Scientist: The surface we are covering spans several helices and a pair of strands joined by a loop, on the N-terminal domain of a bacterial PadR transcription regulator. The binder is a nanobody, and numbering runs sequentially along each chain.

Target: MDAKSNFRRGSVELLVLHLLQEKDYYGYELSQNIKSRSNGIIDIPVGSLYPALYKLIDNGYITDYKQQAGKRLVRVYYHLEPEGKERLDLLLEDYYATNTGIQNILNYELKEGEE

Starting nanobody: QVQLVESGGGLVQAGGSLRLSCAASGRTLKYYAMGWFRQAQGKEREFVATIDWRDGETYYTNSVKGRFTISRDDATNTVYLQMNSLKPEDTAIYYCAALWGIVKYDPGDEEELLYWGQGTQVTVSS

Computed backbone of the complex, before any changes:
């Protein structure tokens, strides 16, 4: 549990920015799409999701706005800004580079004489 | 994590006024809408009023508009509900709440987004 949390914490920003390329989402939609598209493997609790959203807002990567969603609901939607798209591109590059590095370490085979 | 402590409830005659207070602990209040819900005996908990912590925008259920005013004090992390022109139908337990990213909430949806106080009784006699 805790080990999975550590890897996933670094990916919340990436996944949120990626989804917001498609359209503006409200927070619950972001959570549910991450869970469903990952087949339940990535299930971000609200206590992690919303602080991540507000950090993205503070950094200028996304904005939010309120929209009436029926008689009893006002939802907060999130919108990707151009700076957020640039951030996402950097995060994707770093993710793939890091993943490649990890795979090279995990798949390294000791050569005769290195033992 | 947010902890909420309500005060200010009591017994009041119809037409009277009460002021509820809710002190919140937590450095994450800028991420919340805060507000008040109420539950009359035998009924489901219902939305009363919320205030968006960031921009101060307020929302009220129709039955309290013009009579109740929600406000906040950032320096003390306190939200207030000024209740004027009270009616017997306002009798209920009033709960302070903190809401992630939702400024108006229908109980039963996304319940894990809420922190609740223990409640304070308001009784309005005719």
């Amino acid at each position: 549990m805790d080990a999975k949390s550590n890897f996933r914490r670094g990916s919340v920003e990436l996944l949120v920015l990626h989804l917001l390329q498609e359209k503006d989402y409200y927070g619950y939609e972001l959570s549910q799409n991450i869970k469903s598209r990952s087949n339940g493997i990535i299930d971000i609790p609200v206590g992690s999701l919303y602080p991540a959203l507000y950090k993205l807002i503070d950094n200028g990567y996304i904005t939010d706005y309120k929209q009436q969603a029926g008689k009893r609901l006002v939802r907060v939607y999130y919108h990707l800004e151009p700076e957020g798209k640039e951030r996402l591109d950097l995060l994707l590059e770093d993710y793939y580079a890091t993943n490649t590095g990890i795979q090279n370490i995990l798949n390294y085979e000791l050569k005769e004489g290195e033992e | 994590q947010v902890q909420l402590v309500e005060s200010g409830g009591g017994l009041v005659q119809a037409g009277g006024s009460l002021r509820l207070s809710c002190a919140a602990s937590g450095r994450t209040l800028k991420y919340y809408a805060m507000g008040w819900f109420r539950q009359a005996q035998g009924k489901e908990r219902e939305f009363v009023a919320t205030i968006d912590w960031r921009d101060g925008e307020t929302y009220y259920t129709n039955s309290v508009k013009g009579r109740f005013t929600i406000s906040r004090d950032d320096a003390t992390n306190t939200v207030y509900l000024q209740m004027n022109s009270l009616k017997p139908e306002d009798t209920a337990i009033y709960y302070c709440a903190a809401l992630w990213g939702i400024v108006k909430y229908d109980p039963g949806d996304e319940e894990e987004l809420l922190y609740w106080g223990q409640g304070t009784q308001v009784t309005v006699s005719s």

Colleague: All structures and binding effects here are computed, not measured. Initially, the binder's CDR1 meets target helix residues Y54 and D58, CDR2 faces strand residues D64 and K66, and CDR3 reaches from the helix around Y50 to R72 and V74.

Scientist: What happens with D52→W in CDR2 and K104→W in CDR3?

Colleague: The mutant ranks better and becomes the parent sequence. W52 gives up a salt bridge to target K66 but rests against both K66 and V76. W104 still lies along target R72 and V74, adding a backbone hydrogen bond with V74. Binder Y31 also reaches target I57. Broader nonpolar contact may help, though neither swap is tested alone.

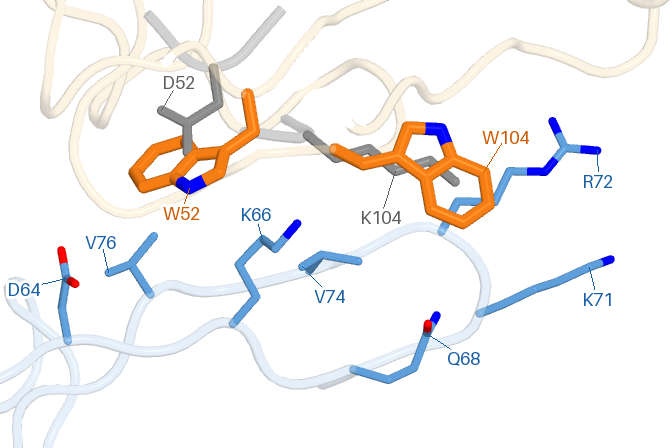
K104→W and D52→W near target K66, R72, V74 and V76, with old side chains gray, new ones orange and target residues blue. Throughout, dashed lines are the polar contacts of just the one model drawn; the text goes by what most predictions agree on, which may be fewer bonds.

Scientist: How about W52→K with W100→Y?

Colleague: The calculation strongly disfavors them, and no reliable pose emerges. Lysine would put a positive charge beside target K66, while tyrosine shrinks the CDR3 ring covering target V46, G47, Y50 and P51. Either could matter.

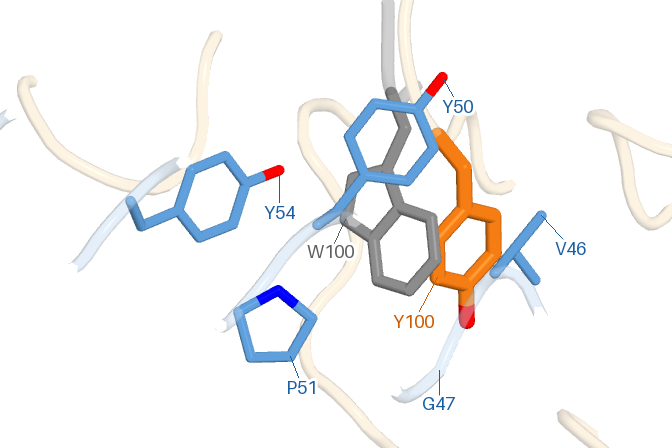
W100→Y with target V46, G47, Y50 and P51.

Scientist: And D106→N with E112→V, both in CDR3?

Colleague: That ranks worse, with an uncertain pose. In the parent sequence, D106 forms a salt bridge with target R72, and E112 only grazes target Y28. Removing negative charge near a basic loop may be the cost.

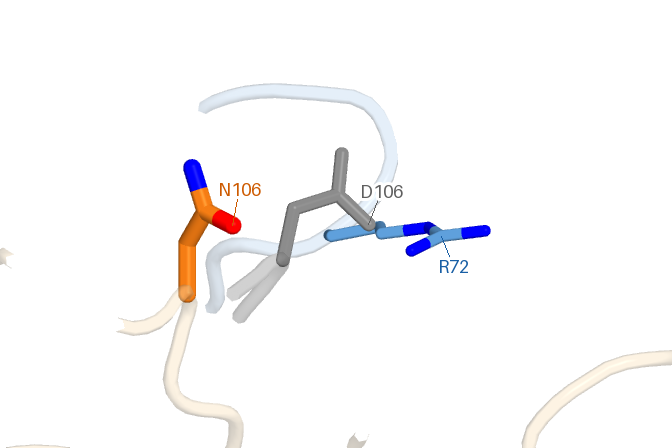
D106→N beside target R72.

Scientist: What do W100→P and Y105→P do in CDR3?

Colleague: They are predicted to stabilize the complex greatly, and both carry forward. P100 retains only target Y50 from tryptophan's broad footprint, and P105 keeps a backbone hydrogen bond to target R72. Binder D106 now meets target L73, and binder E111 meets target Y28. Proline restricts the backbone, so the pair may hold CDR3 in a shape that fits.

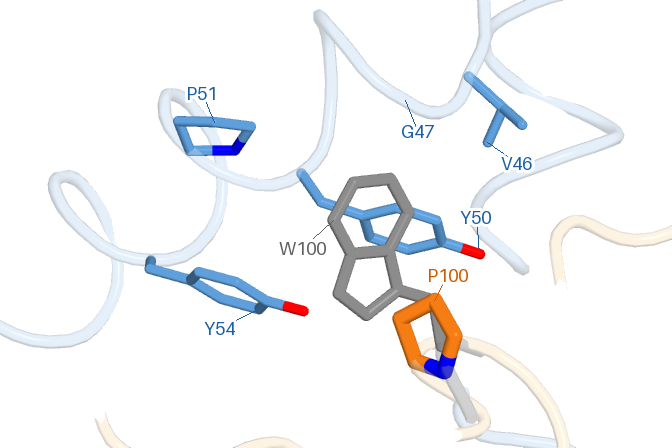
W100→P with target V46, G47, Y50 and P51.

Scientist: What of W104→Y with P107→S?

Colleague: This mutant is superior by the score and becomes the parent sequence. Y104 preserves tryptophan's contacts with target R72 and V74, backbone bond included. S107, like the proline, only brushes R72. Binder I102 gains contact with target L73, hinting at a subtle CDR3 adjustment that I cannot assign to either swap.

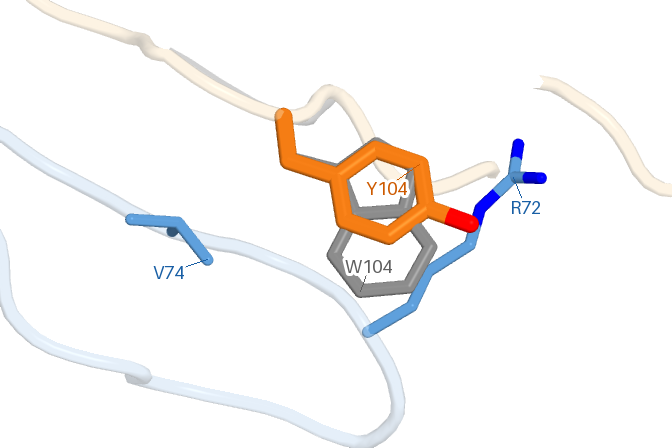
W104→Y beside target R72 and V74.

Scientist: Suppose we take M34→L in CDR1 and D106→E.

Colleague: The pair is predicted to be harmful. Neither residue at 34 makes lasting target contact. The longer E106 still touches target L73 and adds hydrogen bonds to the backbone of K71, R72 and L73, but binder I102 loses L73. Extra hydrogen bonds need not improve a design.

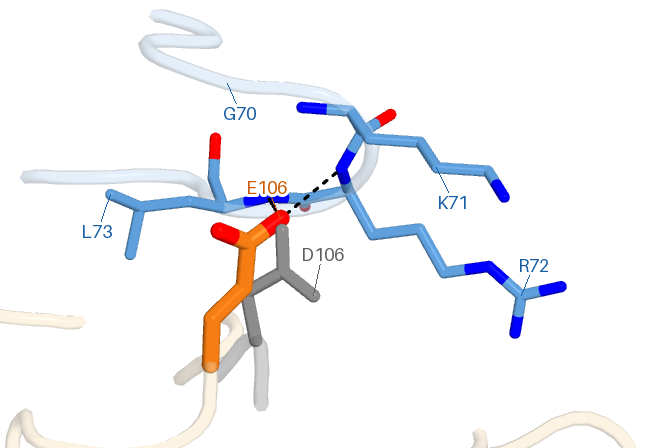
D106→E with target K71, R72 and L73.

Scientist: What about G101→Y with Y104→F?

Colleague: They rank far worse, leaving no trustworthy pose. In the parent sequence, G101 pairs its backbone with target V76, as Y104 does with V74. Phenylalanine removes only a hydroxyl, so I suspect a ring crowds the glycine's place against the strand, but that is an inference.

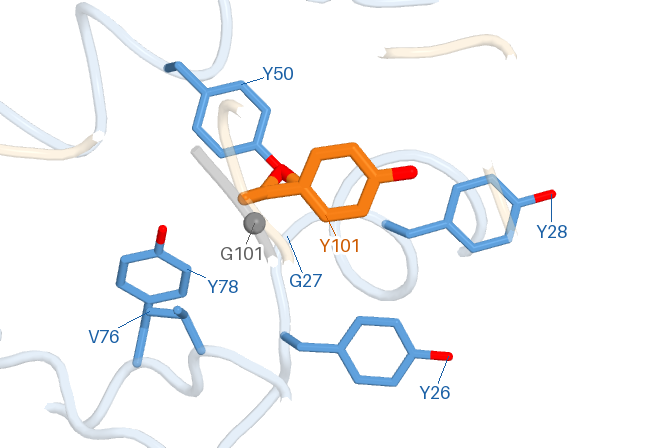
G101→Y among target Y28, Y50, V76 and Y78.

Scientist: And Y59→D in CDR2 with P100→L?

Colleague: That mutant is far inferior by the score. Y59 hydrogen-bonds to target K66, whereas the shorter aspartate makes no persistent contact, despite its complementary charge. L100 still meets target Y50 but lacks proline's backbone constraint, and binder Y31 loses target I57.

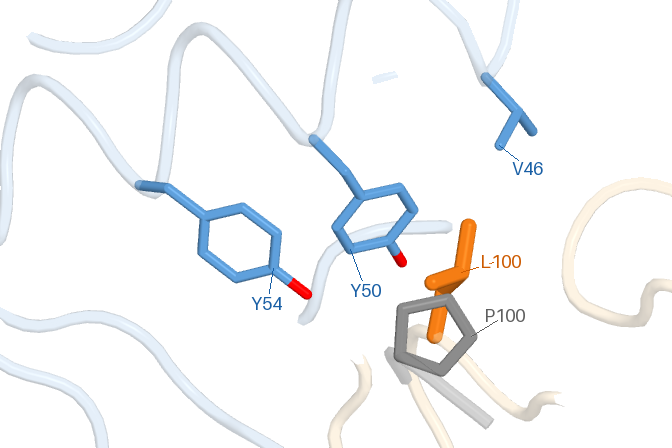
P100→L near target V46, Y50 and Y54.

Scientist: How do Y32→W in CDR1 and D55→E in CDR2 fare?

Colleague: The calculation disfavors them. W32 turns a glancing contact with target Y54 into packing and a hydrogen bond, and E55 keeps the salt bridge to target K66. Yet binder Y59 loses its bond to K66, and binder I102 leaves target L73. The larger side chains may displace useful contacts.

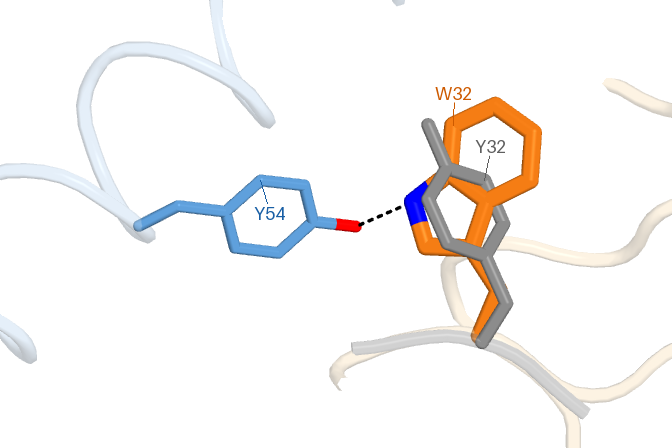
Y32→W beside target Y54.

Scientist: What happens with W52→E and Y104→A?

Colleague: They are predicted to destabilize the complex severely. E52 forms a salt bridge with target K66 but loses V76; A104 holds target V74 but loses R72. Binder Y59 also lets go of K66. Binder Y32 and the P100 backbone gain contacts with target Y54, which apparently cannot make up for the missing rings.

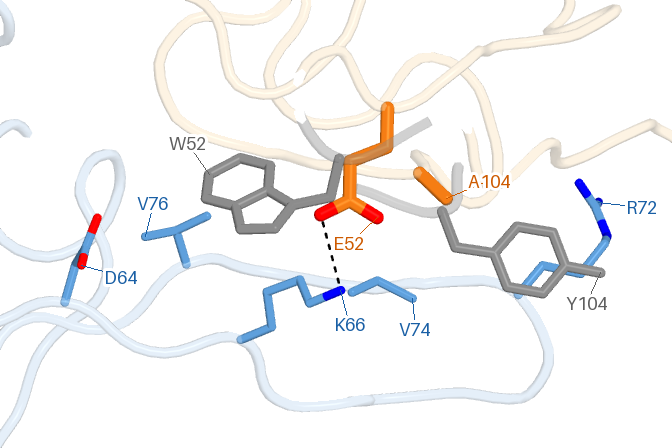
Y104→A and W52→E with target K66, R72, V74 and V76.

Scientist: Consider D55→N with L113→M in CDR3.

Colleague: It ranks worse. Neutral N55 loses the salt bridge to target K66, and binder Y59's bond to that lysine goes too. Where leucine skims target V46 and G47, M113 settles against Y50, and binder Y32 gains target Y54. The losses around K66 seem to outweigh these gains.

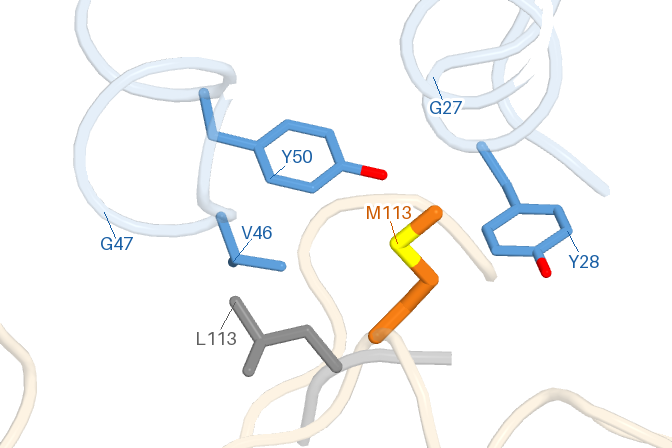
L113→M near target V46, G47 and Y50.

Scientist: What about Y31→K with P105→A?

Colleague: These are predicted to be very harmful. K31 keeps target Y54 and trades a hydrogen bond with D58 for a salt bridge, but loses I57, while binder K30 loses its own bridge to D58. A105 drops the backbone bond to target R72, and binder D106 leaves target L73. New contacts with target Y54 and Y65 do not appear to compensate.

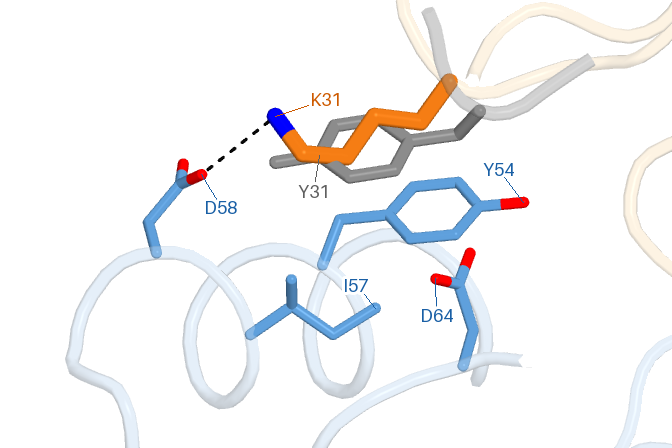
Y31→K with target Y54, I57 and D58.

Scientist: And S107→T with E111→P, in CDR3?

Colleague: They are predicted to be harmless, ranking about level, so the parent sequence stays. T107 remains marginal to target R72. P111 keeps contact with target Y28 without glutamate's hydrogen bond, while binder D106 gains a backbone bond to R72. Both positions seem to have some latitude.

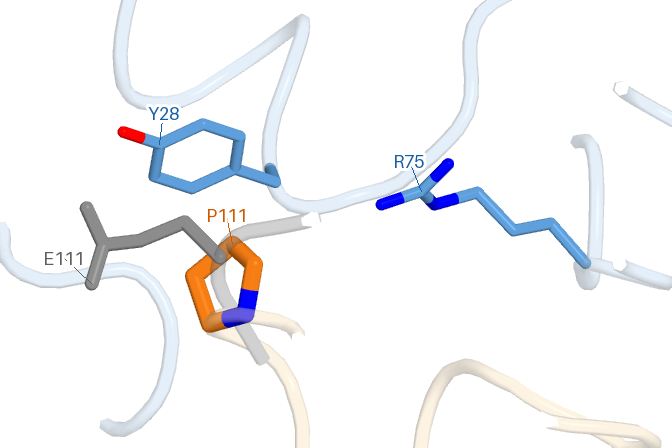
E111→P near target Y28 and R75.

Scientist: How does Y32→K with P100→I do?

Colleague: It ranks much worse, and the pose is unresolved. In the parent sequence, Y32 lightly touches target Y54 and P100 rests on target Y50. Branched isoleucine could reshape CDR3, but the new charge at 32 may also contribute.

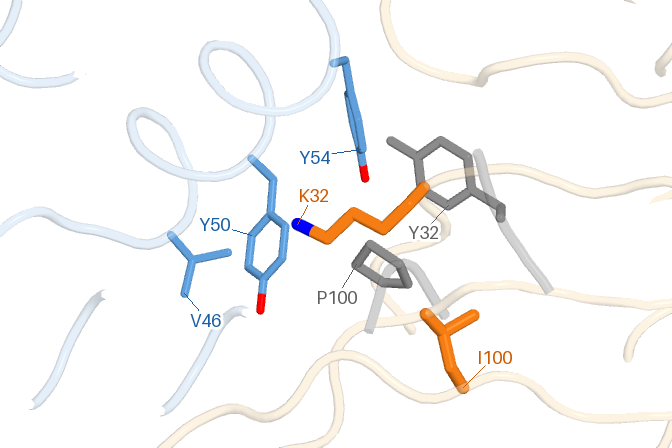
P100→I and Y32→K near target V46, Y50 and Y54.

Scientist: What of Y31→H with P100→A?

Colleague: This mutant is inferior by the score. H31 retains target Y54, I57 and the hydrogen bond to D58, and A100 still meets target Y50. The contacts do not explain the drop; a smaller ring or a looser backbone might.

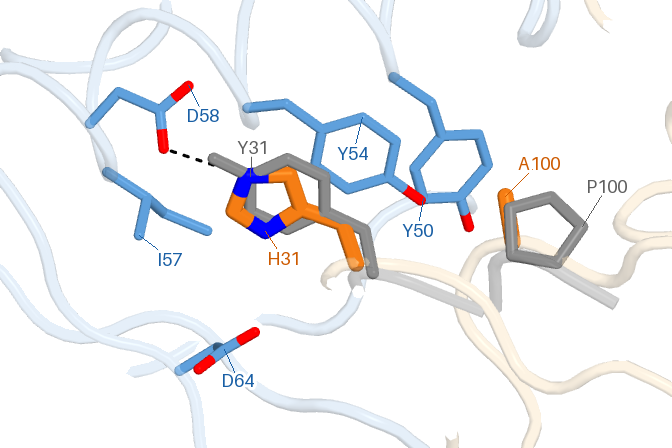
Y31→H and P100→A with target Y50, Y54, I57 and D58.

Scientist: Suppose we use Y59→N and V103→L.

Colleague: The calculation heavily disfavors that, giving no dependable pose. Y59 normally bonds to target K66, while V103 in CDR3 nestles against K66 and V74 and pairs with the V74 backbone. Asparagine may fall short, and leucine may suit strand pairing less than valine does.

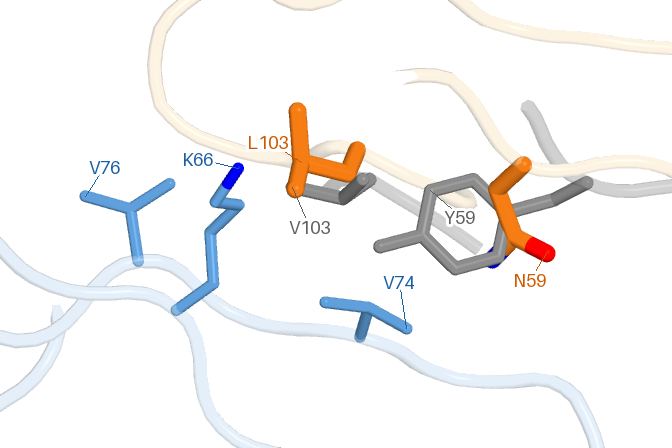
V103→L and Y59→N with target K66, V74 and V76.

Scientist: And Y104→N with P105→S?

Colleague: They are predicted to be strongly destabilizing. N104 still touches target V74 and bonds to its backbone, but no longer covers R72. S105 loses the backbone bond to R72, and binder D106 loses target L73, although binder Y32 gains target Y54. CDR3 seems to slacken against the target's loop.

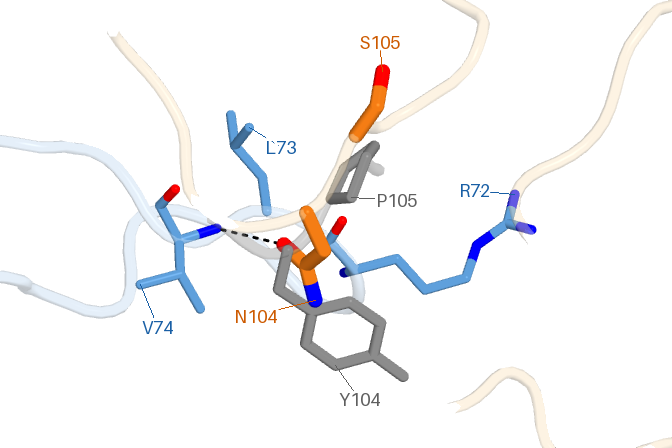
Y104→N and P105→S with target R72, L73 and V74.

Scientist: What about R54→N in CDR2 with D106→T?

Colleague: That ranks far worse, with no convincing pose. Asparagine cannot reproduce R54's salt bridge to target D64, and threonine removes the charge from D106, which lies against target L73 in the basic loop. Either loss could be responsible.

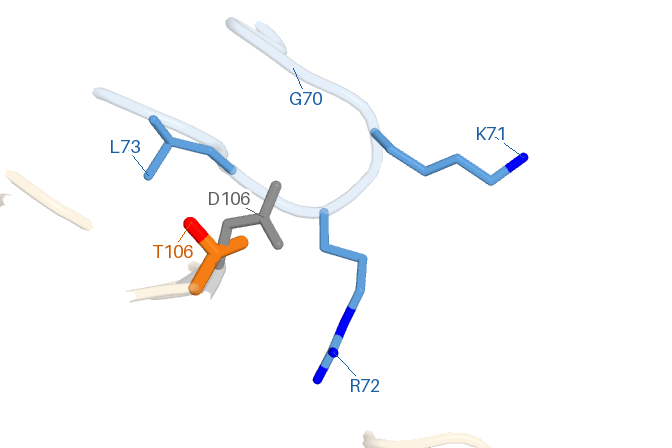
D106→T beside target K71, R72 and L73.

Scientist: Which design comes out best overall?

Colleague: The one carrying D52→W, W100→P, K104→Y, Y105→P and P107→S. It ranks far better than the start, and its predicted interface is moderately confident.

Final nanobody: QVQLVESGGGLVQAGGSLRLSCAASGRTLKYYAMGWFRQAQGKEREFVATIWWRDGETYYTNSVKGRFTISRDDATNTVYLQMNSLKPEDTAIYYCAALPGIVYPDSGDEEELLYWGQGTQVTVSS

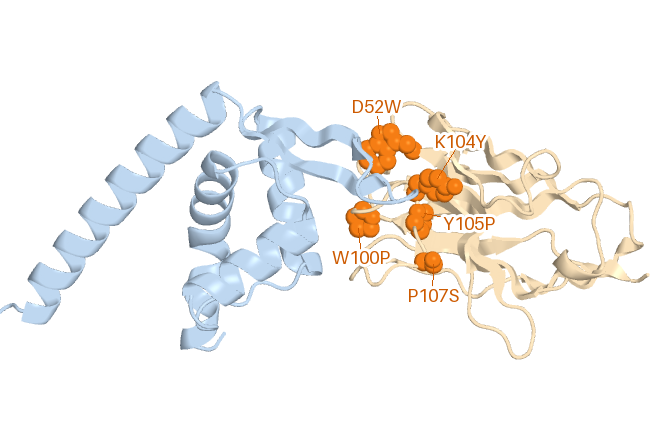
The final complex, with the target pale blue, the binder pale orange and side chains that differ from the start as orange spheres.

Scientist: So what does this target want from a binder?

Colleague: The predictions favor a CDR3 that runs along the target's strand, with small G101 paired to target V76, and V103 and aromatic Y104 paired to target V74. They favor prolines at binder 100 and 105, against target Y50 and R72, with I102 and a short, acidic D106 at target L73.

Around target K66, they favor binder W52 for nonpolar cover, acidic D55 and E57, and a long hydrogen-bonding Y59. Binder R54, K30 and E112 supply opposite charges for target D64, D58 and R75, while binder Y31 covers target Y54 and I57.

Because the swaps come in pairs, individual preferences remain inferences. Still, the predictions argue against bulk at binder 101, replacing either proline, trading the rings at 31, 52 or 104 for charged or small side chains, and neutralizing 54, 55 or 106. They also warn against adding a contact at the expense of those already holding target K66 and L73.